Researcher: What surface of the target does the binder cover?

Modeller: A patch of strands, with an adjoining loop and helix, on a B3 domain-containing protein-like protein from Salvia. The structures and outcomes here are all model predictions, and experiments might show something different.

Researcher: The target sequence is: MASDDGALTYHRLPSFVKVFSAVRNMDELRLPPEWVALHGGDLPFQCKLVMSNGTRWTVRNLRIASGCHFHVGWPEFRRDIELEHGDKLTFTLVDVGTFHVKRYKTGPAGHEGVISNIG

The starting minibinder, of 71 residues, is: MTKEEFKKKVREVLEERDDDILIAFEDALNNPELAEDLAHRFSAQADVYAKLLGFKDAEELVKFLKEAAKQ

Co-folded model of the target and the binder:
Amino acid sequence: MASDDGALTYHRLPSFVKVFSAVRNMDELRLPPEWVALHGGDLPFQCKLVMSNGTRWTVRNLRIASGCHFHVGWPEFRRDIELEHGDKLTFTLVDVGTFHVKRYKTGPAGHEGVISNIG
Amino acid sequence: MTKEEFKKKVREVLEERDDDILIAFEDALNNPELAEDLAHRFSAQADVYAKLLGFKDAEELVKFLKEAAKQ
């Protein structure tokens, strides 16, 4: 009797979370350094970002002293999905150089200091 | 641990580590879909931050987040 582990396969893939900052992330997004240390060694120069609706973008993986960054292609992705300051993004490595991205729009907690009294 | 105590611990850890997963943990307190997504992700990052936030491991942090998000 073989167990179907397809649903668990996705959740066991390497993943990381980023919060989009309109101050820091207009032109690039740095990948978390601990994630890169564990899983980033074989990332190709060109990566793909894919969303659940099947849309995809090419972004370049730039490795420099400050870490690993999505750089070329990132502004197009940001612009196309209209990222807003505070949005949470989860990235799951679903294939070589391919990240499935989920976006969680900023809720009341992410508003710039006015959300504590929404009443 | 209360949601307010958790937020305070998140802010303390953020002073030493500017990492976006910490902000996502805070947001998950009030976002069940995000809490569920984070609960299904076990990574080395989650264990490191769980310990910094005062939990035994990522499993304990995840249990807390799921319970908190129900409120």
């Amino acid at each position: 009797m073989a167990s179907d582990d397809g649903a668990l396969t996705y959740h066991r893939l390497p993943s990381f979370v980023k919060v989009f900052s309109a101050v820091r992330n207009m032109d690039e997004l740095r990948l978390p350094p601990e994630w890169v240390a564990l899983h980033g060694g074989d990332l190709p120069f060109q990566c793909k970002l894919v969303m659940s609706n099947g849309t995809r973008w090419t972004v370049r993986n730039l490795r420099i002293a400050s870490g690993c960054h999505f750089h070329v292609g990132w502004p197009e992705f940001r612009r196309d999905i209209e990222l807003e300051h505070g949005d949470k993004l989860t990235f799951t490595l679903v294939d070589v150089g391919t990240f499935h991205v989920k976006r969680y729009k900023t809720g009341p907690a992410g508003h710039e200091g006015v959300i504590s009294n929404i009443g | 641990m209360t949601k307010e105590e958790f937020k305070k611990k998140v802010r303390e850890v953020l002073e030493e580590r500017d990492d976006d997963i910490l902000i996502a943990f805070e947001d998950a307190l009030n976002n069940p879909e995000l809490a569920e997504d984070l609960a299904h992700r076990f990574s080395a990052q989650a264990d490191v931050y769980a310990k910094l936030l005062g939990f035994k491991d990522a499993e304990e942090l995840v249990k807390f987040l799921k319970e908190a998000a129900k409120q």

Each round edits the template, meaning the best design so far. What is the predicted verdict on D20F: tighter, looser, or the same binding?

Modeller: Looser, by prediction. The edit swaps an acid for an aromatic ring in the binder's second helix. Neither version docks convincingly, so contacts cannot explain the drop. The starting design remains the template.

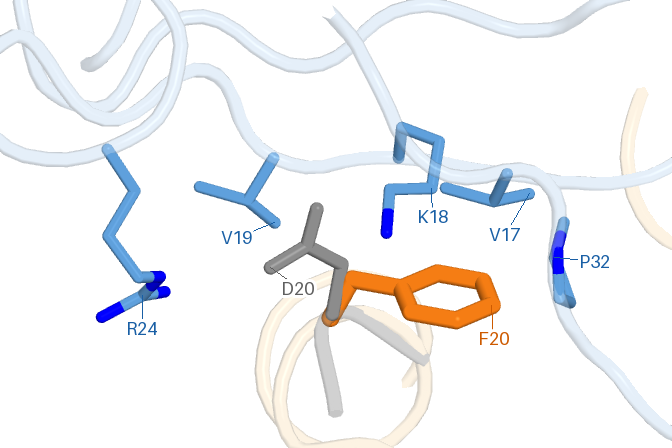
D20F near target Val17, Lys18 and Val19, with the old side chain gray, the new one orange and target residues blue. Each close-up shows one of several predicted models, with close polar atoms joined by dashes; the text follows the consensus of the predictions, so the two can differ.

Researcher: Tell me whether H40N with R41K affects binding.

Modeller: It seems to: predicted binding improves, and a defined binding position emerges. Binder Asn40, in the third helix, just brushes target His11. Lys41, in the following loop, hydrogen-bonds to target Thr90 and Thr92, though it lies near the like-charged target Lys102. Its amine suits those hydroxyls, but neither edit can be credited alone. Both enter the template.

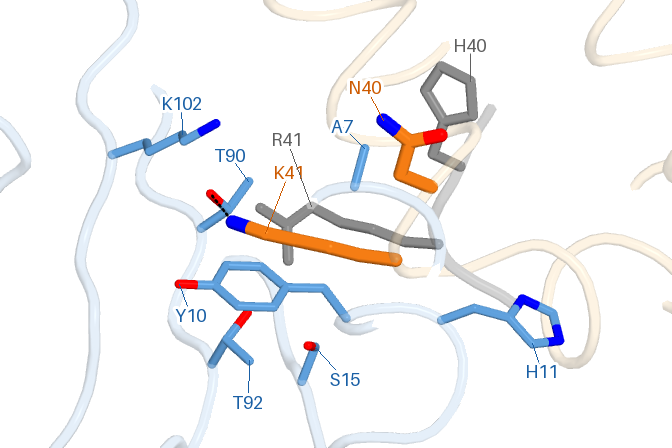
H40N and R41K with target His11, Thr90, Thr92 and Lys102.

Researcher: Would D37I help or hurt the interaction?

Modeller: Hurt, and badly, the predictions say. Binder Asp37, in the third helix, hydrogen-bonds to target Thr90 and Tyr104, rests against that tyrosine and forms a salt bridge with Lys102. Isoleucine can make none of the polar bonds, which may be why the variant has no reliable placement. Asp37 stays.

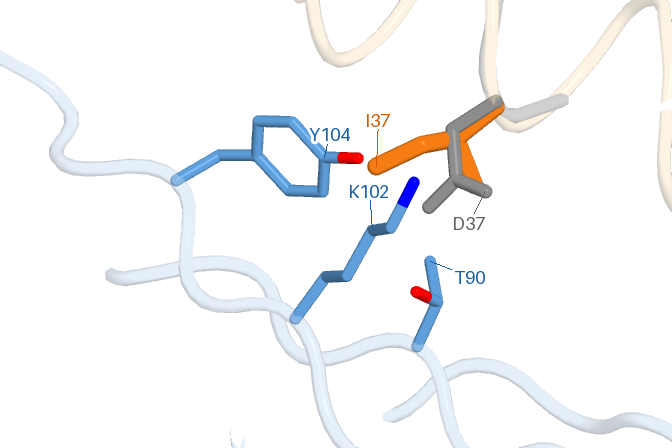
D37I laid onto the earlier design's pose, with target Thr90, Lys102 and Tyr104.

Researcher: Does A44S come out tighter, looser, or the same?

Modeller: Tighter, as modelled. Neither alanine nor serine at this binder loop position keeps contact with the target. Binder Lys41 is no longer close to target Lys102, so eased repulsion is a possible, indirect explanation. Ser44 is carried forward.

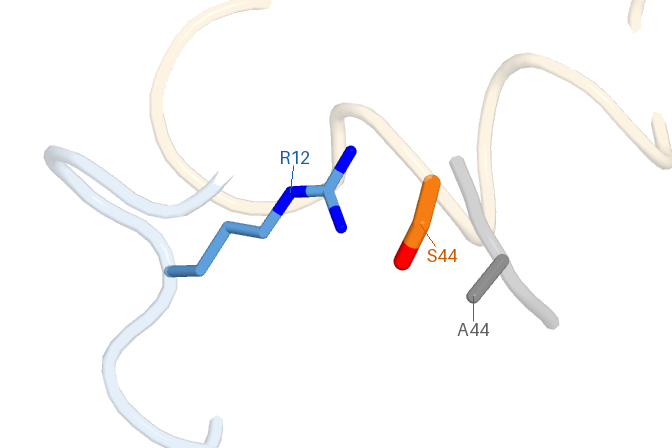
A44S with target Arg12.

Researcher: Does N30L affect how the binder binds?

Modeller: Apparently so: computed binding weakens. This position in the binder's second helix has no lasting target contact as either polar asparagine or greasy leucine, so the interface offers no explanation. The template keeps Asn30.

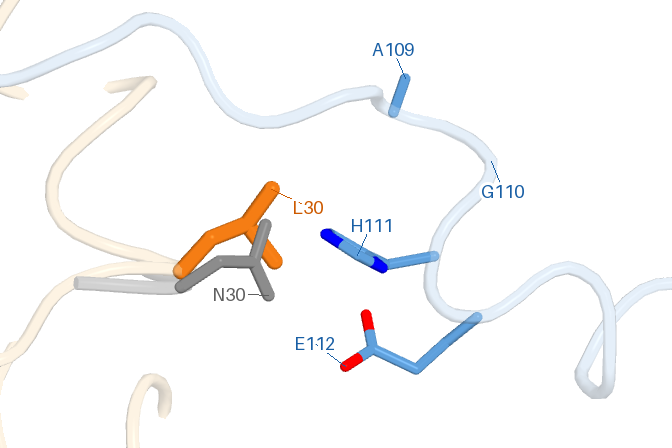
N30L with target Ala109, Gly110, His111 and Glu112.

Researcher: Would K41D help or hurt?

Modeller: It is predicted to hurt a great deal. Binder Lys41 lies against target Ser15 and hydrogen-bonds to Thr90 and Thr92. Aspartate keeps the Thr92 bond and bonds to Ser15 through its backbone, but loses Thr90. The binder shifts, and even a regained salt bridge from its Asp37 to target Lys102 does not compensate. Lysine's reach and amine probably fit this site better, and it stays.

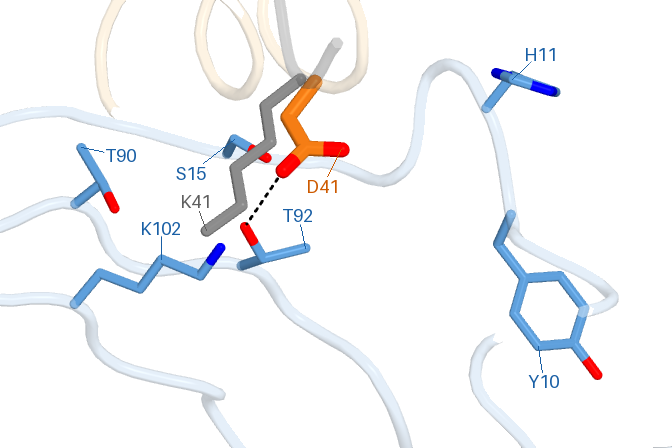
K41D with target Ser15, Thr90, Thr92 and Lys102.

Researcher: What is your verdict on D20S?

Modeller: Much looser, by prediction. Binder Asp20 now sits against target Lys18 and Val19 and hydrogen-bonds to the Val19 backbone. With serine, the docking becomes uncertain. A shorter, neutral side chain may be a poor substitute for a carboxylate between a lysine and a backbone group. Asp20 is retained.

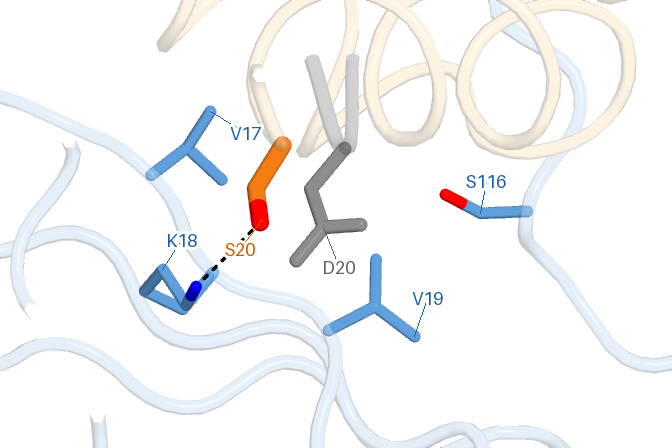
D20S with target Val17, Lys18 and Val19.

Researcher: Tell me whether F42K makes a difference.

Modeller: It doesn't appear to change predicted binding. Phe42, in the binder's loop, lies on target Ser15, Phe16 and Val17. With lysine the binder shifts, and the residue meets target Arg12, Pro14 and His39, while its backbone hydrogen-bonds with Leu13 and Ser15. The new contacts seem to offset the old. Phe42 remains.

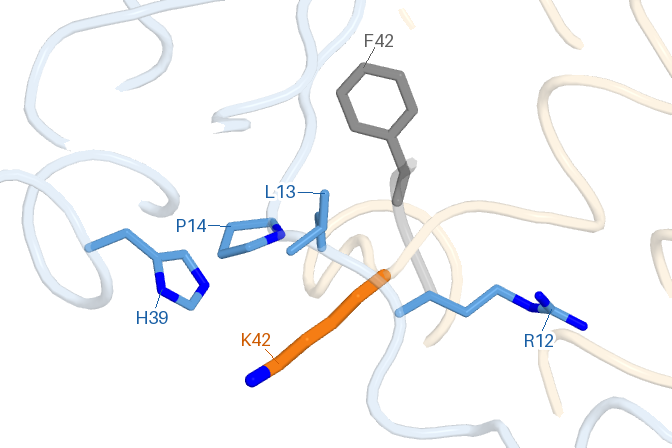
F42K, with the old binder laid onto the new pose, beside target Arg12, Leu13, Pro14 and His39.

Researcher: Would I23M, S43E and S44Q together help or hurt?

Modeller: Hurt severely, in the model, which can no longer place the binder with certainty. In the template, binder Ile23 in the second helix makes a hydrophobic contact with target Val19, Ser43 grazes target Arg12, and Ser44 has no regular partner. Flexible methionine might fit the valine less well, but the loop edits could equally be responsible. None is kept.

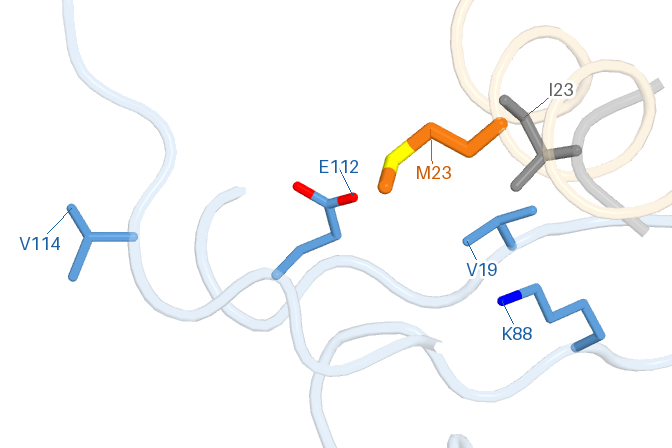
I23M with target Val19 and Lys88.

Researcher: And S43L alone: tighter, looser, or the same?

Modeller: Tighter, the prediction says. Binder Ser43 only skims target Arg12, and leucine has no persistent target contact here, so contacts do not account for the gain. Leu43 joins the template.

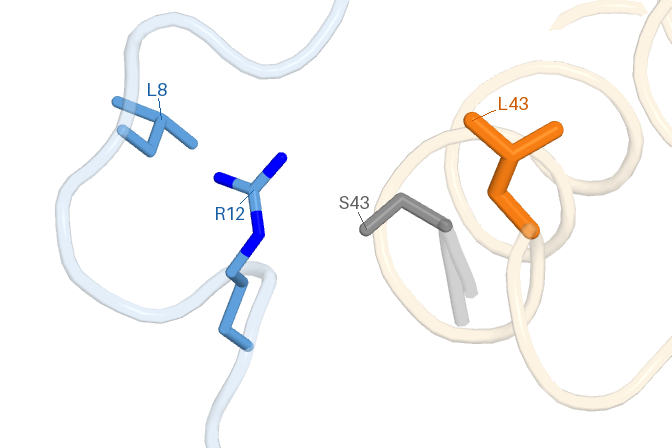
S43L with target Leu8 and Arg12.

Researcher: Does D37E affect binding?

Modeller: It seems to: predicted binding weakens. Binder Asp37 hydrogen-bonds to target Thr90 and Tyr104. Glutamate still touches both and adds a salt bridge to Lys102, but loses the Tyr104 hydrogen bond. Meanwhile binder Lys41 gives up its bond to target Thr90 and gains bonds to Ser15 and the Tyr10 backbone. The extra methylene probably disturbs this polar network, so length matters as well as charge. Asp37 stays.

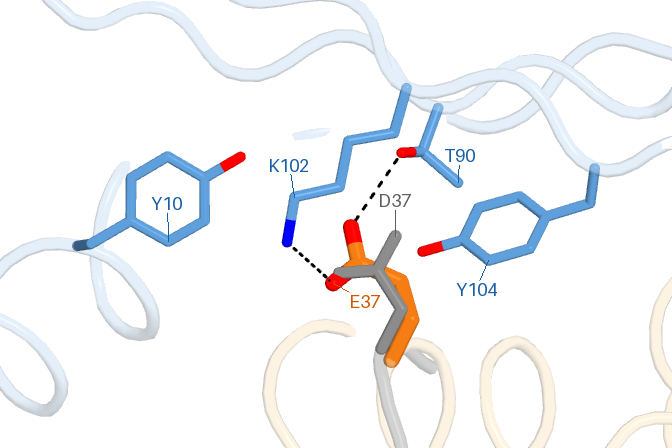
D37E with target Tyr10, Thr90, Lys102 and Tyr104.

Researcher: Would P32L, N40K and K41F help or hurt?

Modeller: They are expected to hurt greatly, and no dependable binding position remains. Binder Pro32, in the third helix, has no stable target contact, and Asn40 only brushes target His11. Phenylalanine cannot make the hydrogen bonds from binder Lys41 to target Thr90 and Thr92, a plausible cause, though not an isolated one. The template is unchanged.

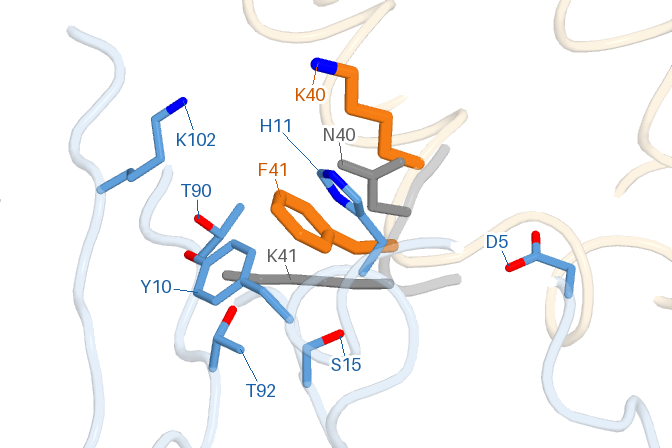
N40K and K41F with target His11, Ser15, Thr90 and Thr92.

Researcher: Give a verdict on R17K, A58G and K66E together.

Modeller: Tighter, as computed. Binder position 17 is in a loop, 58 and 66 are in the fifth helix, and none holds a target contact before or after. Yet the binder shifts. Its Phe42 trades packing against target Ser15 and Phe16 for Pro14 and gains a backbone hydrogen bond with Leu13, while its Lys41 rests on target Thr90 instead of bonding to it. The effect looks indirect and cannot be assigned to one edit. All three are carried forward.

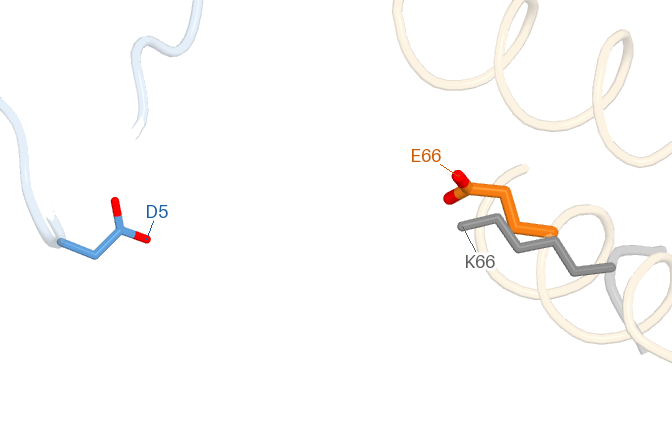
K66E with target Asp5.

Researcher: Tell me whether D27K with N31D affects the interaction.

Modeller: It appears to: modelled binding weakens sharply, and the placement becomes doubtful. Binder Asp27, in the second helix, lies against target Lys88, while Asn31, in the next loop, lightly touches target Tyr104. Setting lysine beside lysine could cause repulsion, although the new acid may contribute too. Both edits are dropped.

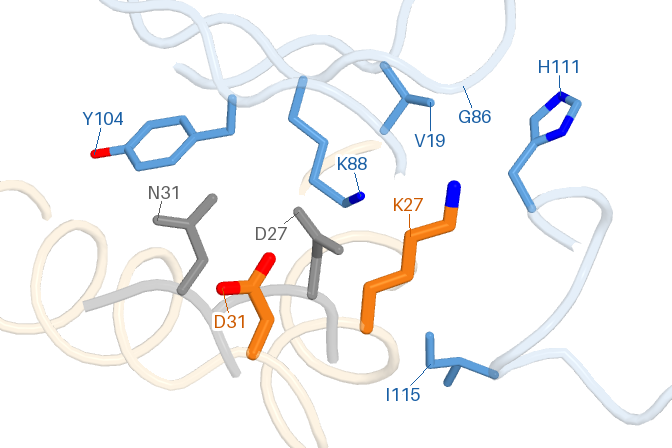
D27K and N31D with target Lys88 and Tyr104.

Researcher: Would D20F, D37P and A39V help or hurt?

Modeller: Hurt heavily, by prediction, leaving no credible docking. Binder Asp20 has a salt bridge to target Lys18 and a bond to the Val19 backbone, Asp37 bonds to target Thr90 and Tyr104, and the Ala39 backbone bonds to target Arg12. The edits remove both carboxylates and put proline and branched valine, poor helix formers, into the third helix. Any of these could matter, and none is adopted.

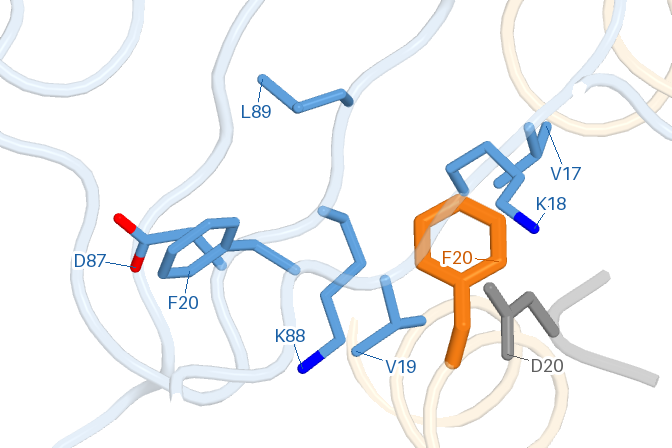
D20F laid onto the earlier design's pose, with target Val17, Lys18 and Val19.

Researcher: Is L38F with F42Y tighter, looser, or the same?

Modeller: Far looser, in the prediction. Binder position 38, in the third helix, goes from grazing target Val17 and Thr90 to resting on Val17. But Phe42's packing against target Arg12, Leu13, Pro14 and His39, and its backbone bonds with Leu13 and Ser15, give way to faint tyrosine contacts with His11, Leu13 and Ser15. Binder Asp19 also nears the like-charged target Glu34. Either bulkier residue may unseat the loop. The template stands.

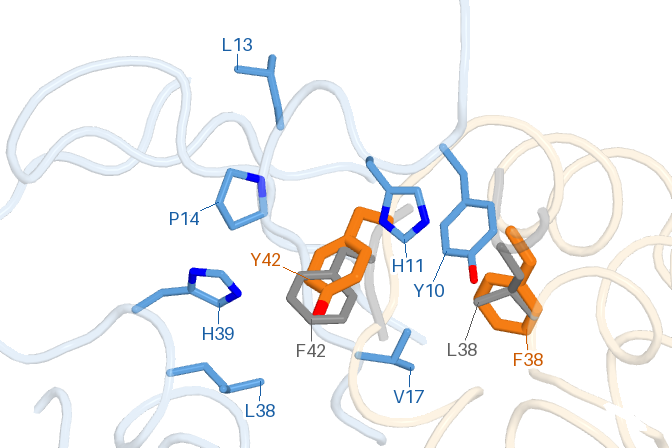
L38F and F42Y with target His11, Leu13, Pro14, Val17 and His39.

Researcher: Do D20S, I23R and L43A affect binding?

Modeller: They seem to: predicted binding falls steeply, with no settled placement. Binder Asp20 loses the carboxylate that engages target Lys18 and Val19, charged arginine replaces Ile23 against that valine, and alanine shortens Leu43, which now lies on target Ser15. D20S was very damaging alone in an earlier template, so it may suffice here. None is retained.

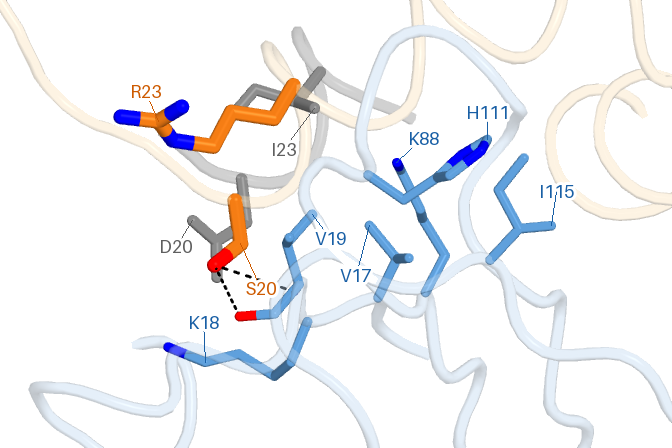
D20S and I23R with target Lys18, Val19 and Lys88.

Researcher: Would R11K with F42Q help or hurt?

Modeller: Neither, really, as modelled. Binder position 11, in the first helix, has no steady partner either way. Gln42 loses phenylalanine's contact with target His39 but keeps Arg12, Leu13 and Pro14, along with the backbone bonds to Leu13 and Ser15. Binder Leu43 moves from target Ser15 to Phe16, and binder Gln45 gains contacts with Phe16 and the Val17 backbone. As with lysine earlier, backbone pairing may make the ring dispensable. The template keeps Arg11 and Phe42.

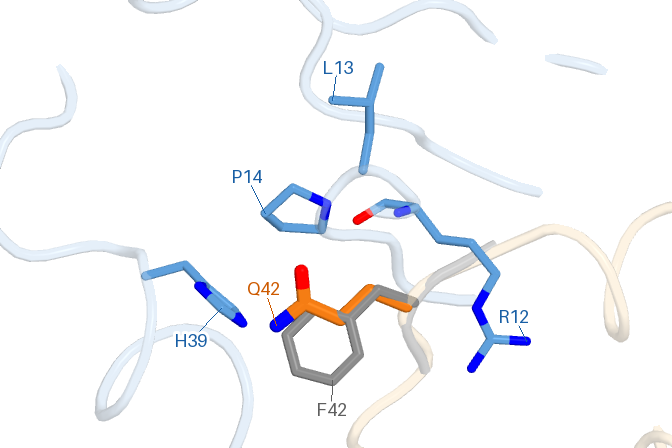
F42Q with target Arg12, Leu13, Pro14 and His39.

Researcher: Which design is best overall?

Modeller: The template carrying R17K, H40N, R41K, S43L, A44S, A58G and K66E. It is predicted to bind far better than the start, with a well-defined interface.

Its sequence is: MTKEEFKKKVREVLEEKDDDILIAFEDALNNPELAEDLANKFLSQADVYAKLLGFKDGEELVKFLEEAAKQ

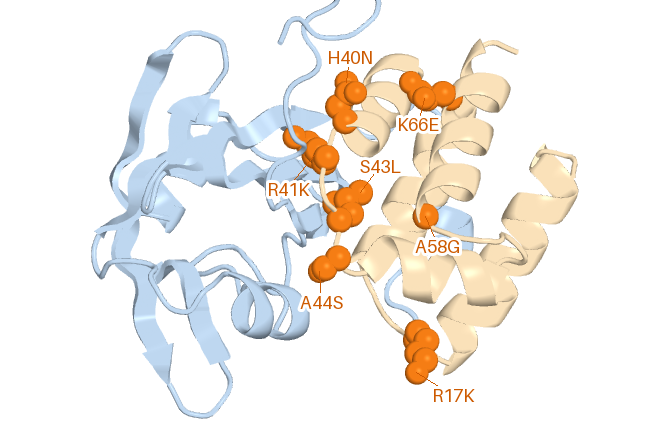
The whole final complex, with the target pale blue, the binder pale orange and side chains that differ from the start as orange spheres.

Researcher: What does this target want from a binder?

Modeller: The predictions favor aspartate at binder position 20, against target Lys18 and the Val19 backbone, and at 37, bonding to target Thr90 and Tyr104. They favor lysine at 41, reaching target Thr92, and a backbone at 42 that pairs with target Leu13 and Ser15. Phenylalanine, lysine and glutamine all appear acceptable at 42, and leucine is preferred to serine at 43.

Around these, binder Ile21, Ile23 and Leu34 supply hydrophobic packing against target Val17, Val19 and Tyr104, respectively, and binder Asp27 meets target Lys88, though no round isolates their contributions.

The predictions argue against removing either key aspartate, lengthening Asp37, putting an acid at 41 or putting leucine at 30. Lysine at 27, phenylalanine at 41 and the pairing of Phe38 with Tyr42 also look best avoided, although the evidence there comes only from combined edits.